Engineer: How does a nanobody grip a site that mixes greasy side chains with charged ones, spread across loops and helices? The target is a transposase zinc-ribbon domain-containing protein from the Bacteroidota/Chlorobiota group.

Target sequence: MADIKVDYEDLVLNLRKRFKDEETCLKFLADLKWKDGFVCKKCGHTNYCKGKTPYSRRCTRCKKEESATANTAFHRCKIPMIQAFEMALLVCKLPGYSSYQISKKMNIRQMTCYNFQKKVQLCMTDPEKEPVLAALSQI

Starting nanobody: QLQLVESGGGLVQAGGSMRLSCAASGFTNINATGWHRQAPGKQRELVAKIVGYLAIYDDSVKGRFTISRDNTKNTVYLQMNSLKVEDTAVYYCAAIVLVDDEHYIYWGQGTQVTVSS

Folding the sequences together gives this model.
């Protein structure tokens, strides 16, 4: 039985090819969130216009806005979106790293890594939030 | 010695069901586990994996296959329902472990699944 070393650098390189900036990250989240069409979470209306932030949608009936990151592990995220995507991918695809190991690999403060790792792990057990992480892990 | 042993493969009619098992022995910690398959003349491809509580499926098997894990027996299962002829392949169990800051994949020897029309 031969073991094969998983190449972390190739994983990160592939992620960076797909997600070059925050816009591509937000587009991925929005496309996934609304792949079956927009339905306002407050009133159920299906027509929308652009919200005030990139890839957000505003219901034309009740004016409720929803961001691409809402109800995901990336909601109110304090680190840059690309780094958040990389860390989420690490937690989901390369499990077992401590927050210290993540901090060294990504050059991000350990407490920041700990808090986001914990958030991702909680989202992995949440039926509403888990599908985004699963979709991200397939790239 | 580290070992992954698949069982449960065989011949089944299209539309039928089959359950694969993979027993892991000698591992002190497994960070992720799952199933890959390789049809004749094709590359080995992911079927399903579990990372923590997260189950990830190839689109071709979503809704038909279910992966599960029994941590007390260090065993992973693949329940395959609504089998199709194109599911015919050798199915390999895989385990991912973290050793000294590096991830390694270990493979079983595989079990043949043949779906007849």
């Amino acid at each position: 039985m031969a073991d094969i070393k998983v190449d972390y650098e190739d994983l990160v390189l592939n992620l960076r090819k797909r997600f070059k900036d925050e816009e591509t990250c937000l587009k991925f989240l929005a496309d996934l969130k609304w792949k079956d069409g927009f339905v306002c979470k407050k009133c159920g209306h299906t027509n929308y216009c652009k919200g005030k932030t990139p890839y957000s949608r505003r219901c034309t009936r009740c004016k409720k806005e929803e961001s691409a990151t809402a109800n995901t592990a990336f909601h109110r995220c304090k680190i840059p979106m690309i780094q958040a995507f990389e860390m989420a991918l690490l937690v989901c695809k390369l499990p077992g790293y401590s927050s210290y190991q993540i901090s060294k690999k990504m050059n991000i403060r350990q407490m920041t890594c700990y808090n986001f790792q914990k958030k991702v792990q909680l989202c992995m057990t949440d039926p509403e939030k888990e599908p985004v992480l699963a979709a991200l892990s397939q790239i | 010695q580290l070992q992954l042993v698949e069982s449960g493969g065989g011949l089944v009619q299209a539309g039928g069901s089959m359950r694969l098992s993979c027993a892991a022995s000698g591992f002190t910690n497994i960070n992720a586990t799952g199933w890959h398959r390789q049809a004749p003349g094709k590359q080995r491809e992911l079927v399903a994996k579990i990372v923590g509580y997260l189950a990830i499926y190839d689109d071709s098997v979503k809704g038909r296959f279910t992966i599960s894990r029994d941590n007390t027996k260090n065993t992973v299962y693949l329940q395959m329902n609504s089998l199709k002829v194109e599911d015919t392949a050798v199915y390999y169990c895989a385990a991912i472990v973290l050793v000294d800051d590096e991830h390694y994949i270990y493979w079983g020897q595989g079990t043949q699944v043949t779906v007849s029309s």

Analyst: All structures and binding outcomes here are computed predictions, not measurements. Numbering runs sequentially along each chain, without an antibody scheme. Each candidate is built on, and compared with, the best design so far, the incumbent.

Engineer: The binder's Y104, in CDR3, lies against target D3 and K5. Is Y104->N enhancing, neutral or detrimental for affinity?

Analyst: Detrimental, by prediction. The candidate has no reliable placement on the target, perhaps because a small amide cannot replace the ring's broad surface.

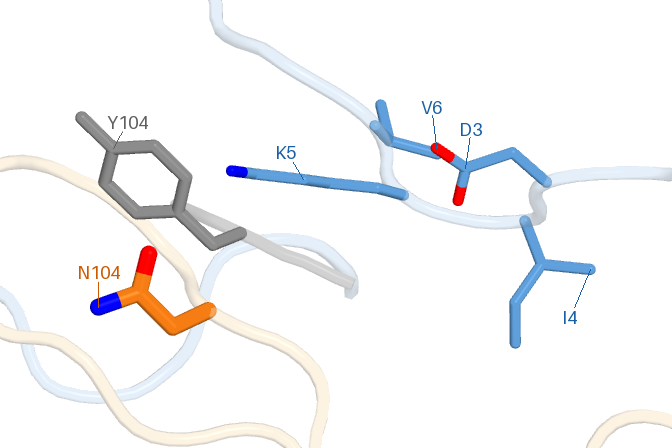
Y104->N beside target D3 and K5, with the old side chain gray, the new one orange and target residues blue. Here and below, any dashes link polar atoms that lie close in one sampled model; the text follows the consensus of the predictions, so the two can differ.

Engineer: N31 in CDR1 touches target P95. Does N31->Y leave the target bound more firmly?

Analyst: No, far less firmly in the prediction, and the binding geometry is uncertain. A bulky ring may not fit beside that proline.

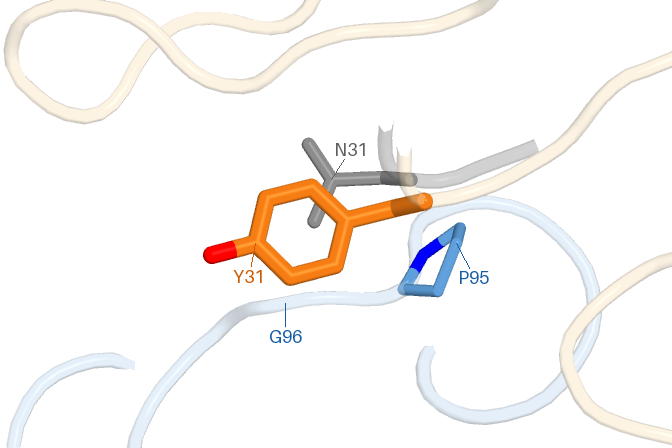
N31->Y beside target P95 and G96.

Engineer: L98 in CDR3 rests on target G96 and Y97. Is L98->K an improvement?

Analyst: No, a predicted regression, with no dependable pose. Lysine probably brings an unwelcome charge to a nonpolar contact.

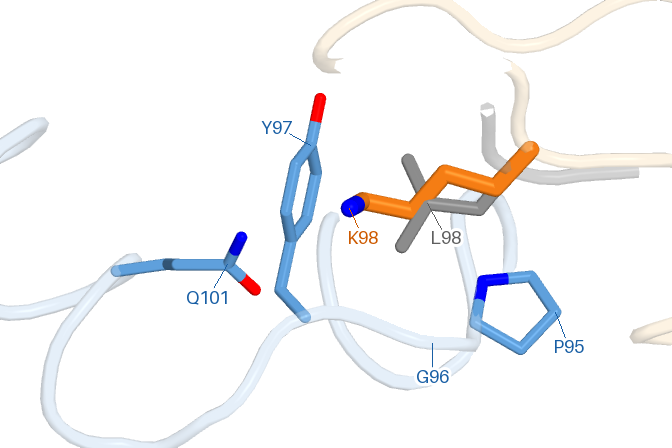
L98->K near target G96, Y97 and Q101.

Engineer: Back at binder Y104, against target D3 and K5, how would you classify Y104->R?

Analyst: As detrimental to computed affinity, with the docking unresolved. Arginine could in principle pair with D3, but it sacrifices the aromatic ring and may repel K5.

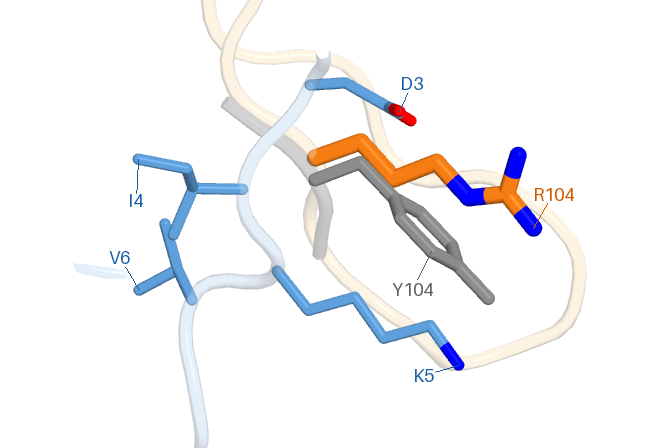
Y104->R alongside target D3 through V6.

Engineer: L54 in CDR2 sits among target C92, M124, E130 and A134. Does L54->M give a firmer hold?

Analyst: Yes, a firmer predicted hold, and this becomes the incumbent. Methionine keeps those neighbours and adds target L133, suggesting that a longer, flexible chain fits this helical patch better. Binder V51 gains target M124 and binder I56 gains target A134, while binder Y57 loses its backbone hydrogen bond to target Q138.

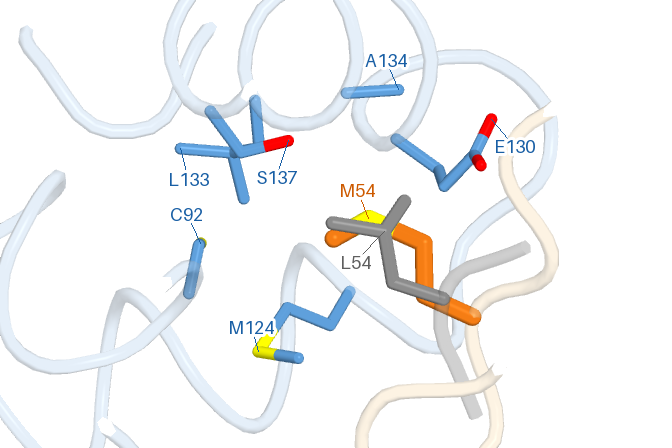
L54->M among target C92, M124, E130, L133 and A134.

Engineer: Y106 in CDR3 contacts target M1 and D3. Does Y106->R improve binding?

Analyst: No, modelled binding is about the same, so the incumbent stays. Arginine forms a salt bridge with D3 but leaves M1. Binder Y104 picks up target I4, while binder K49 nears the likewise positive target K93. These gains and costs may cancel.

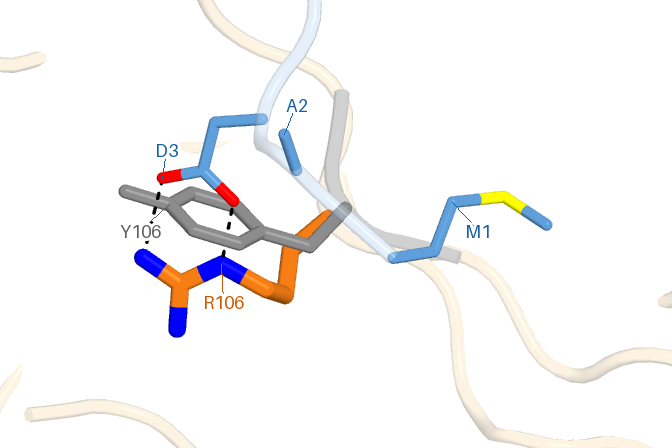
Y106->R beside target M1, A2 and D3.

Engineer: V51 in CDR2 nestles against target C92, P95 and M124. Is V51->T enhancing, neutral or detrimental?

Analyst: Detrimental to predicted affinity. Threonine retains only P95, and binder Y53, M54 and I56 lose target T125, A134 and Q138, respectively. Since threonine resembles valine in shape, the likely problem is a hydroxyl in nonpolar surroundings.

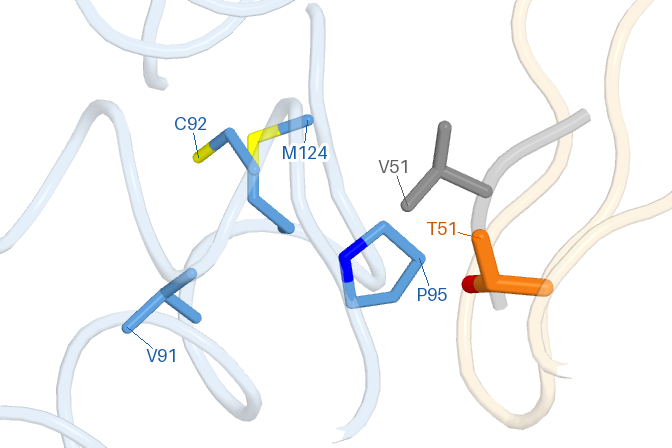
V51->T near target C92, P95 and M124.

Engineer: H103 in CDR3 touches target V6, L94 and Y97. It pairs backbone to backbone with V6, and hydrogen-bonds to Y97 and the target backbone at L94 and P95. Does H103->E tighten binding?

Analyst: No, binding is expected to be far weaker, and no trustworthy pose emerges. Glutamate presumably cannot reproduce the ring's packing or donate hydrogen bonds to backbone carbonyls through its side chain.

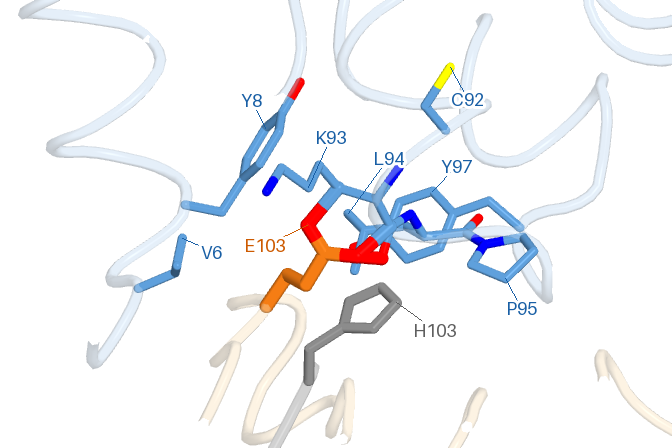
H103->E among target V6, L94, P95 and Y97.

Engineer: Is Y104->Q, replacing the binder's ring against target D3 and K5, an improvement?

Analyst: No, a large predicted regression, without a settled binding mode. Together with asparagine and arginine, it suggests that the ring matters. Why glutamine fares especially badly is unexplained.

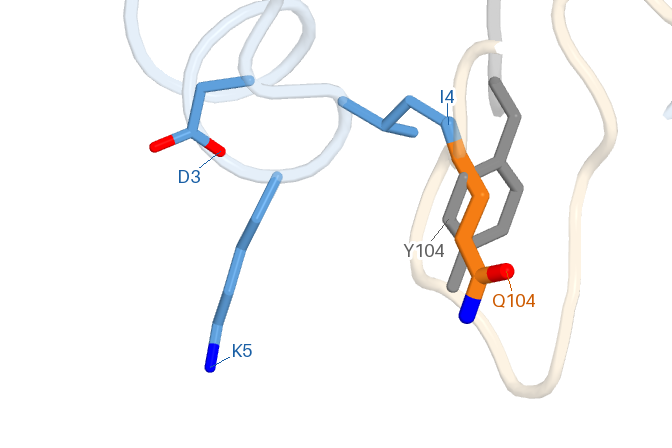
Y104->Q beside target D3, I4 and K5.

Engineer: Binder M54 meets target C92, M124, E130, L133 and A134. How would you classify M54->V?

Analyst: Detrimental, as modelled. Valine keeps only M124, while binder Y53 loses target T125 and binder I56 loses target Q138. Valine seems too short to span the patch.

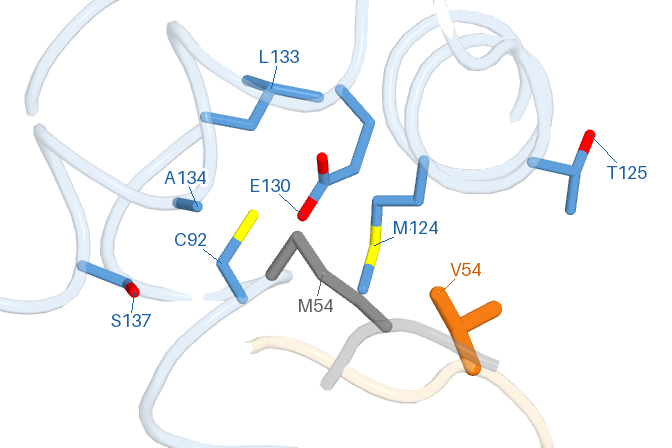
M54->V near target C92, M124, L133 and A134.

Engineer: In that same patch, does the binder mutation M54->K hold the target more firmly?

Analyst: No, far less firmly by prediction, and its placement is unreliable. Lysine has the length, but burying its charge probably costs too much, even with target E130 nearby.

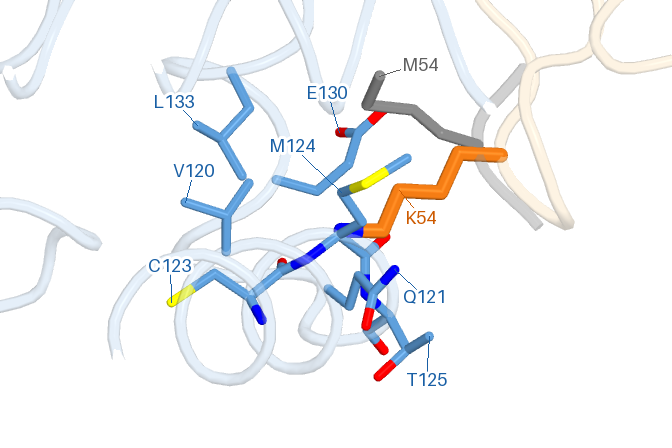
M54->K laid onto the earlier design's pose, near target M124, E130 and L133.

Engineer: Binder N31 still touches target P95. Is N31->Y an improvement now that the incumbent carries M54?

Analyst: No, again a large computed regression with no clear pose. The CDR2 mutation apparently does nothing to accommodate tyrosine here.

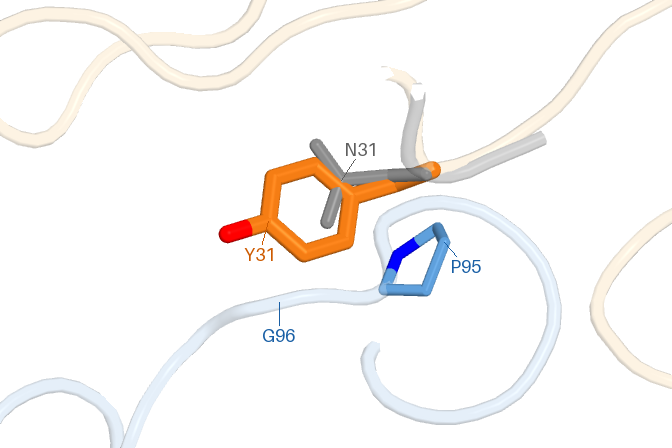
N31->Y next to target P95 and G96.

Engineer: I96 in CDR3 only grazes target K93. Is I96->L enhancing, neutral or detrimental?

Analyst: Enhancing in the prediction, so L96 joins M54 in the incumbent. Leucine settles against target L94 and P95, probably because moving the branch outward lets it reach that loop. Meanwhile, binder K49 approaches the like charge of target K93, and binder Y53 loses target T125.

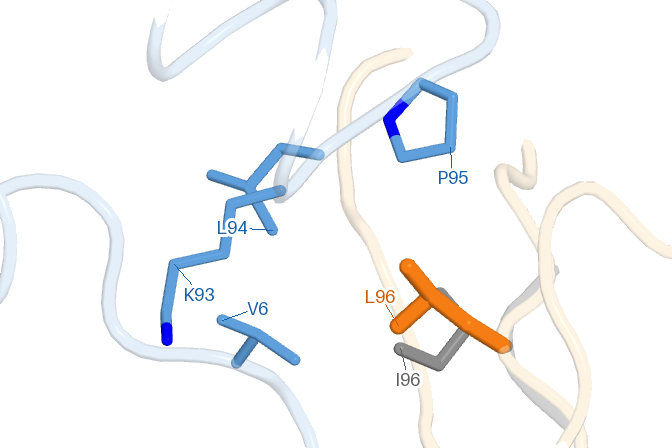
I96->L near target K93, L94 and P95.

Engineer: D100 in CDR3 has no lasting contact with the target. Does D100->N make the hold firmer?

Analyst: No, it is predicted to be about as firm, and D100 stays. Asparagine makes no persistent contact either, which may be why removing the charge matters little.

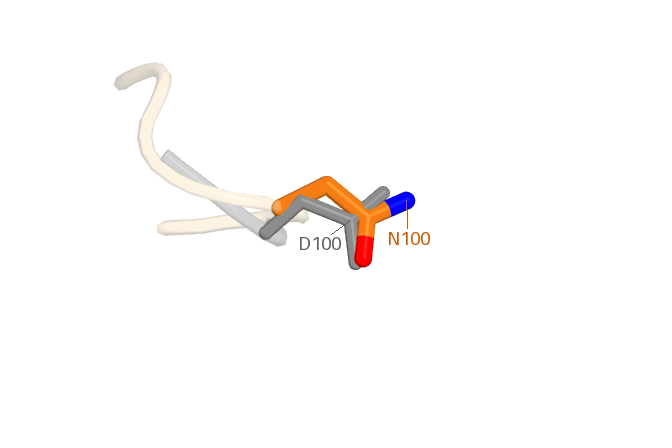
D100->N, with no target residue close enough to draw.

Engineer: I105 in CDR3 leans on target V6 and shares a backbone hydrogen bond with target I4. Does I105->P improve binding?

Analyst: No, predicted binding falls sharply, leaving the pose in doubt. Proline lacks an amide hydrogen and constrains the chain, so it likely disrupts the backbone pairing.

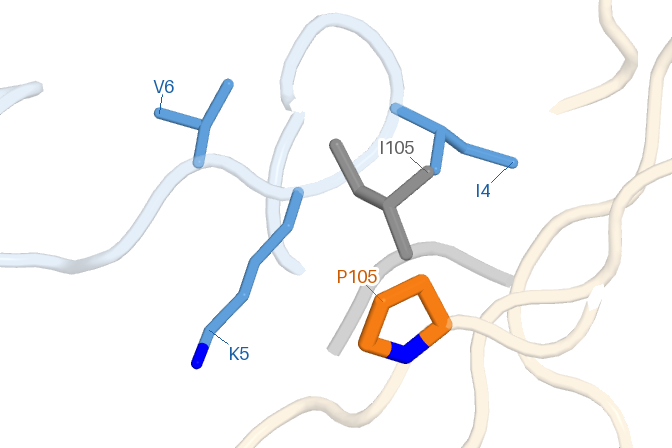
I105->P beside target I4, K5 and V6.

Engineer: Binder Y106 now rests on target D3 alone. How would you classify Y106->H?

Analyst: Neutral for computed affinity, so tyrosine stays. Histidine keeps the D3 contact and adds a hydrogen bond to it, and binder Y53 regains target T125. The new bond may merely replace one with water.

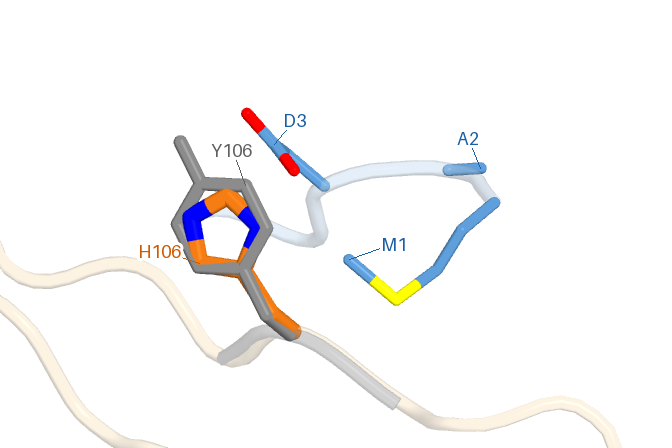
Y106->H near target M1, A2 and D3.

Engineer: I56 in CDR2 touches target A134 and Q138. Does I56->V leave the target bound more firmly?

Analyst: Yes, more firmly as modelled, and V56 enters the incumbent. Valine keeps both neighbours, while binder M54 loses target C92. The contacts do not explain the gain.

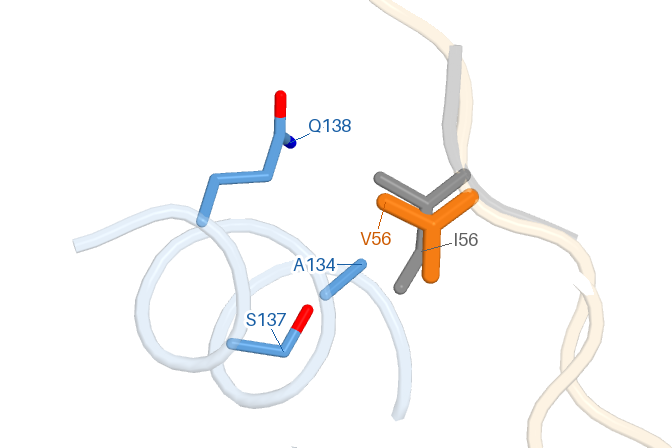
I56->V beside target A134, S137 and Q138.

Engineer: Binder I105 still pairs with target I4 and touches target V6. Is I105->L an improvement?

Analyst: No, predicted binding is about level, so isoleucine stays. Leucine loses V6 but preserves the backbone bond to I4. Alongside the proline result, this suggests that the backbone matters more here than the side-chain contact.

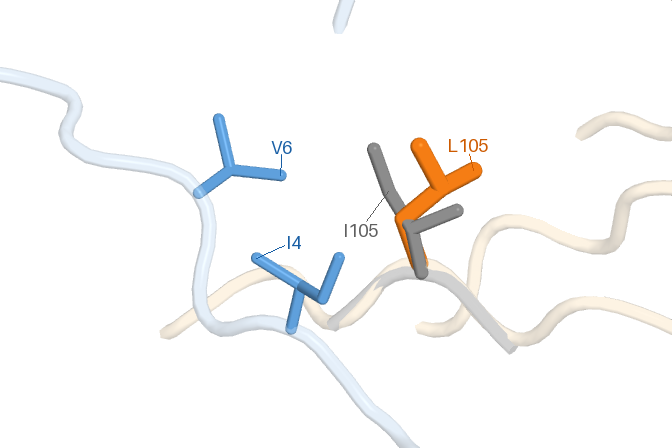
I105->L beside target I4 and V6.

Engineer: Which candidate ranks best overall?

Analyst: The one carrying L54->M, I96->L and I56->V. Its predicted binding is far better than the starting nanobody's, and its interface is modelled with confidence.

Its sequence: QLQLVESGGGLVQAGGSMRLSCAASGFTNINATGWHRQAPGKQRELVAKIVGYMAVYDDSVKGRFTISRDNTKNTVYLQMNSLKVEDTAVYYCAALVLVDDEHYIYWGQGTQVTVSS

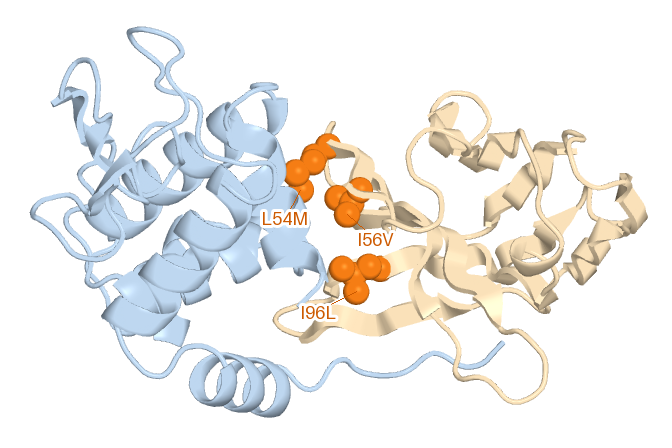
The whole final complex, with the target pale blue, the binder pale orange and side chains that differ from the start as orange spheres.

Engineer: What does this target want from a binder?

Analyst: The predictions favor a CDR3 that pairs its backbone with target I4 and V6 through binder positions 105 and 103. They favor histidine at 103 for its hydrogen bonds, tyrosine at 104 against target D3 and K5, and leucines at 96 and 98 along the target loop from L94 to Y97. Binder D101 also forms a salt bridge with target K105, though no candidate tests it.

In CDR2, they favor nonpolar side chains against the helices: valine at 51 and 56, and the long, uncharged methionine at 54. Binder positions 100 and 106 tolerate the substitutions tried, without gain. The binder changes to avoid are tyrosine at 31, threonine at 51, valine at 54, lysine at 54 or 98, glutamate at 103, an amide or arginine at 104, and proline at 105.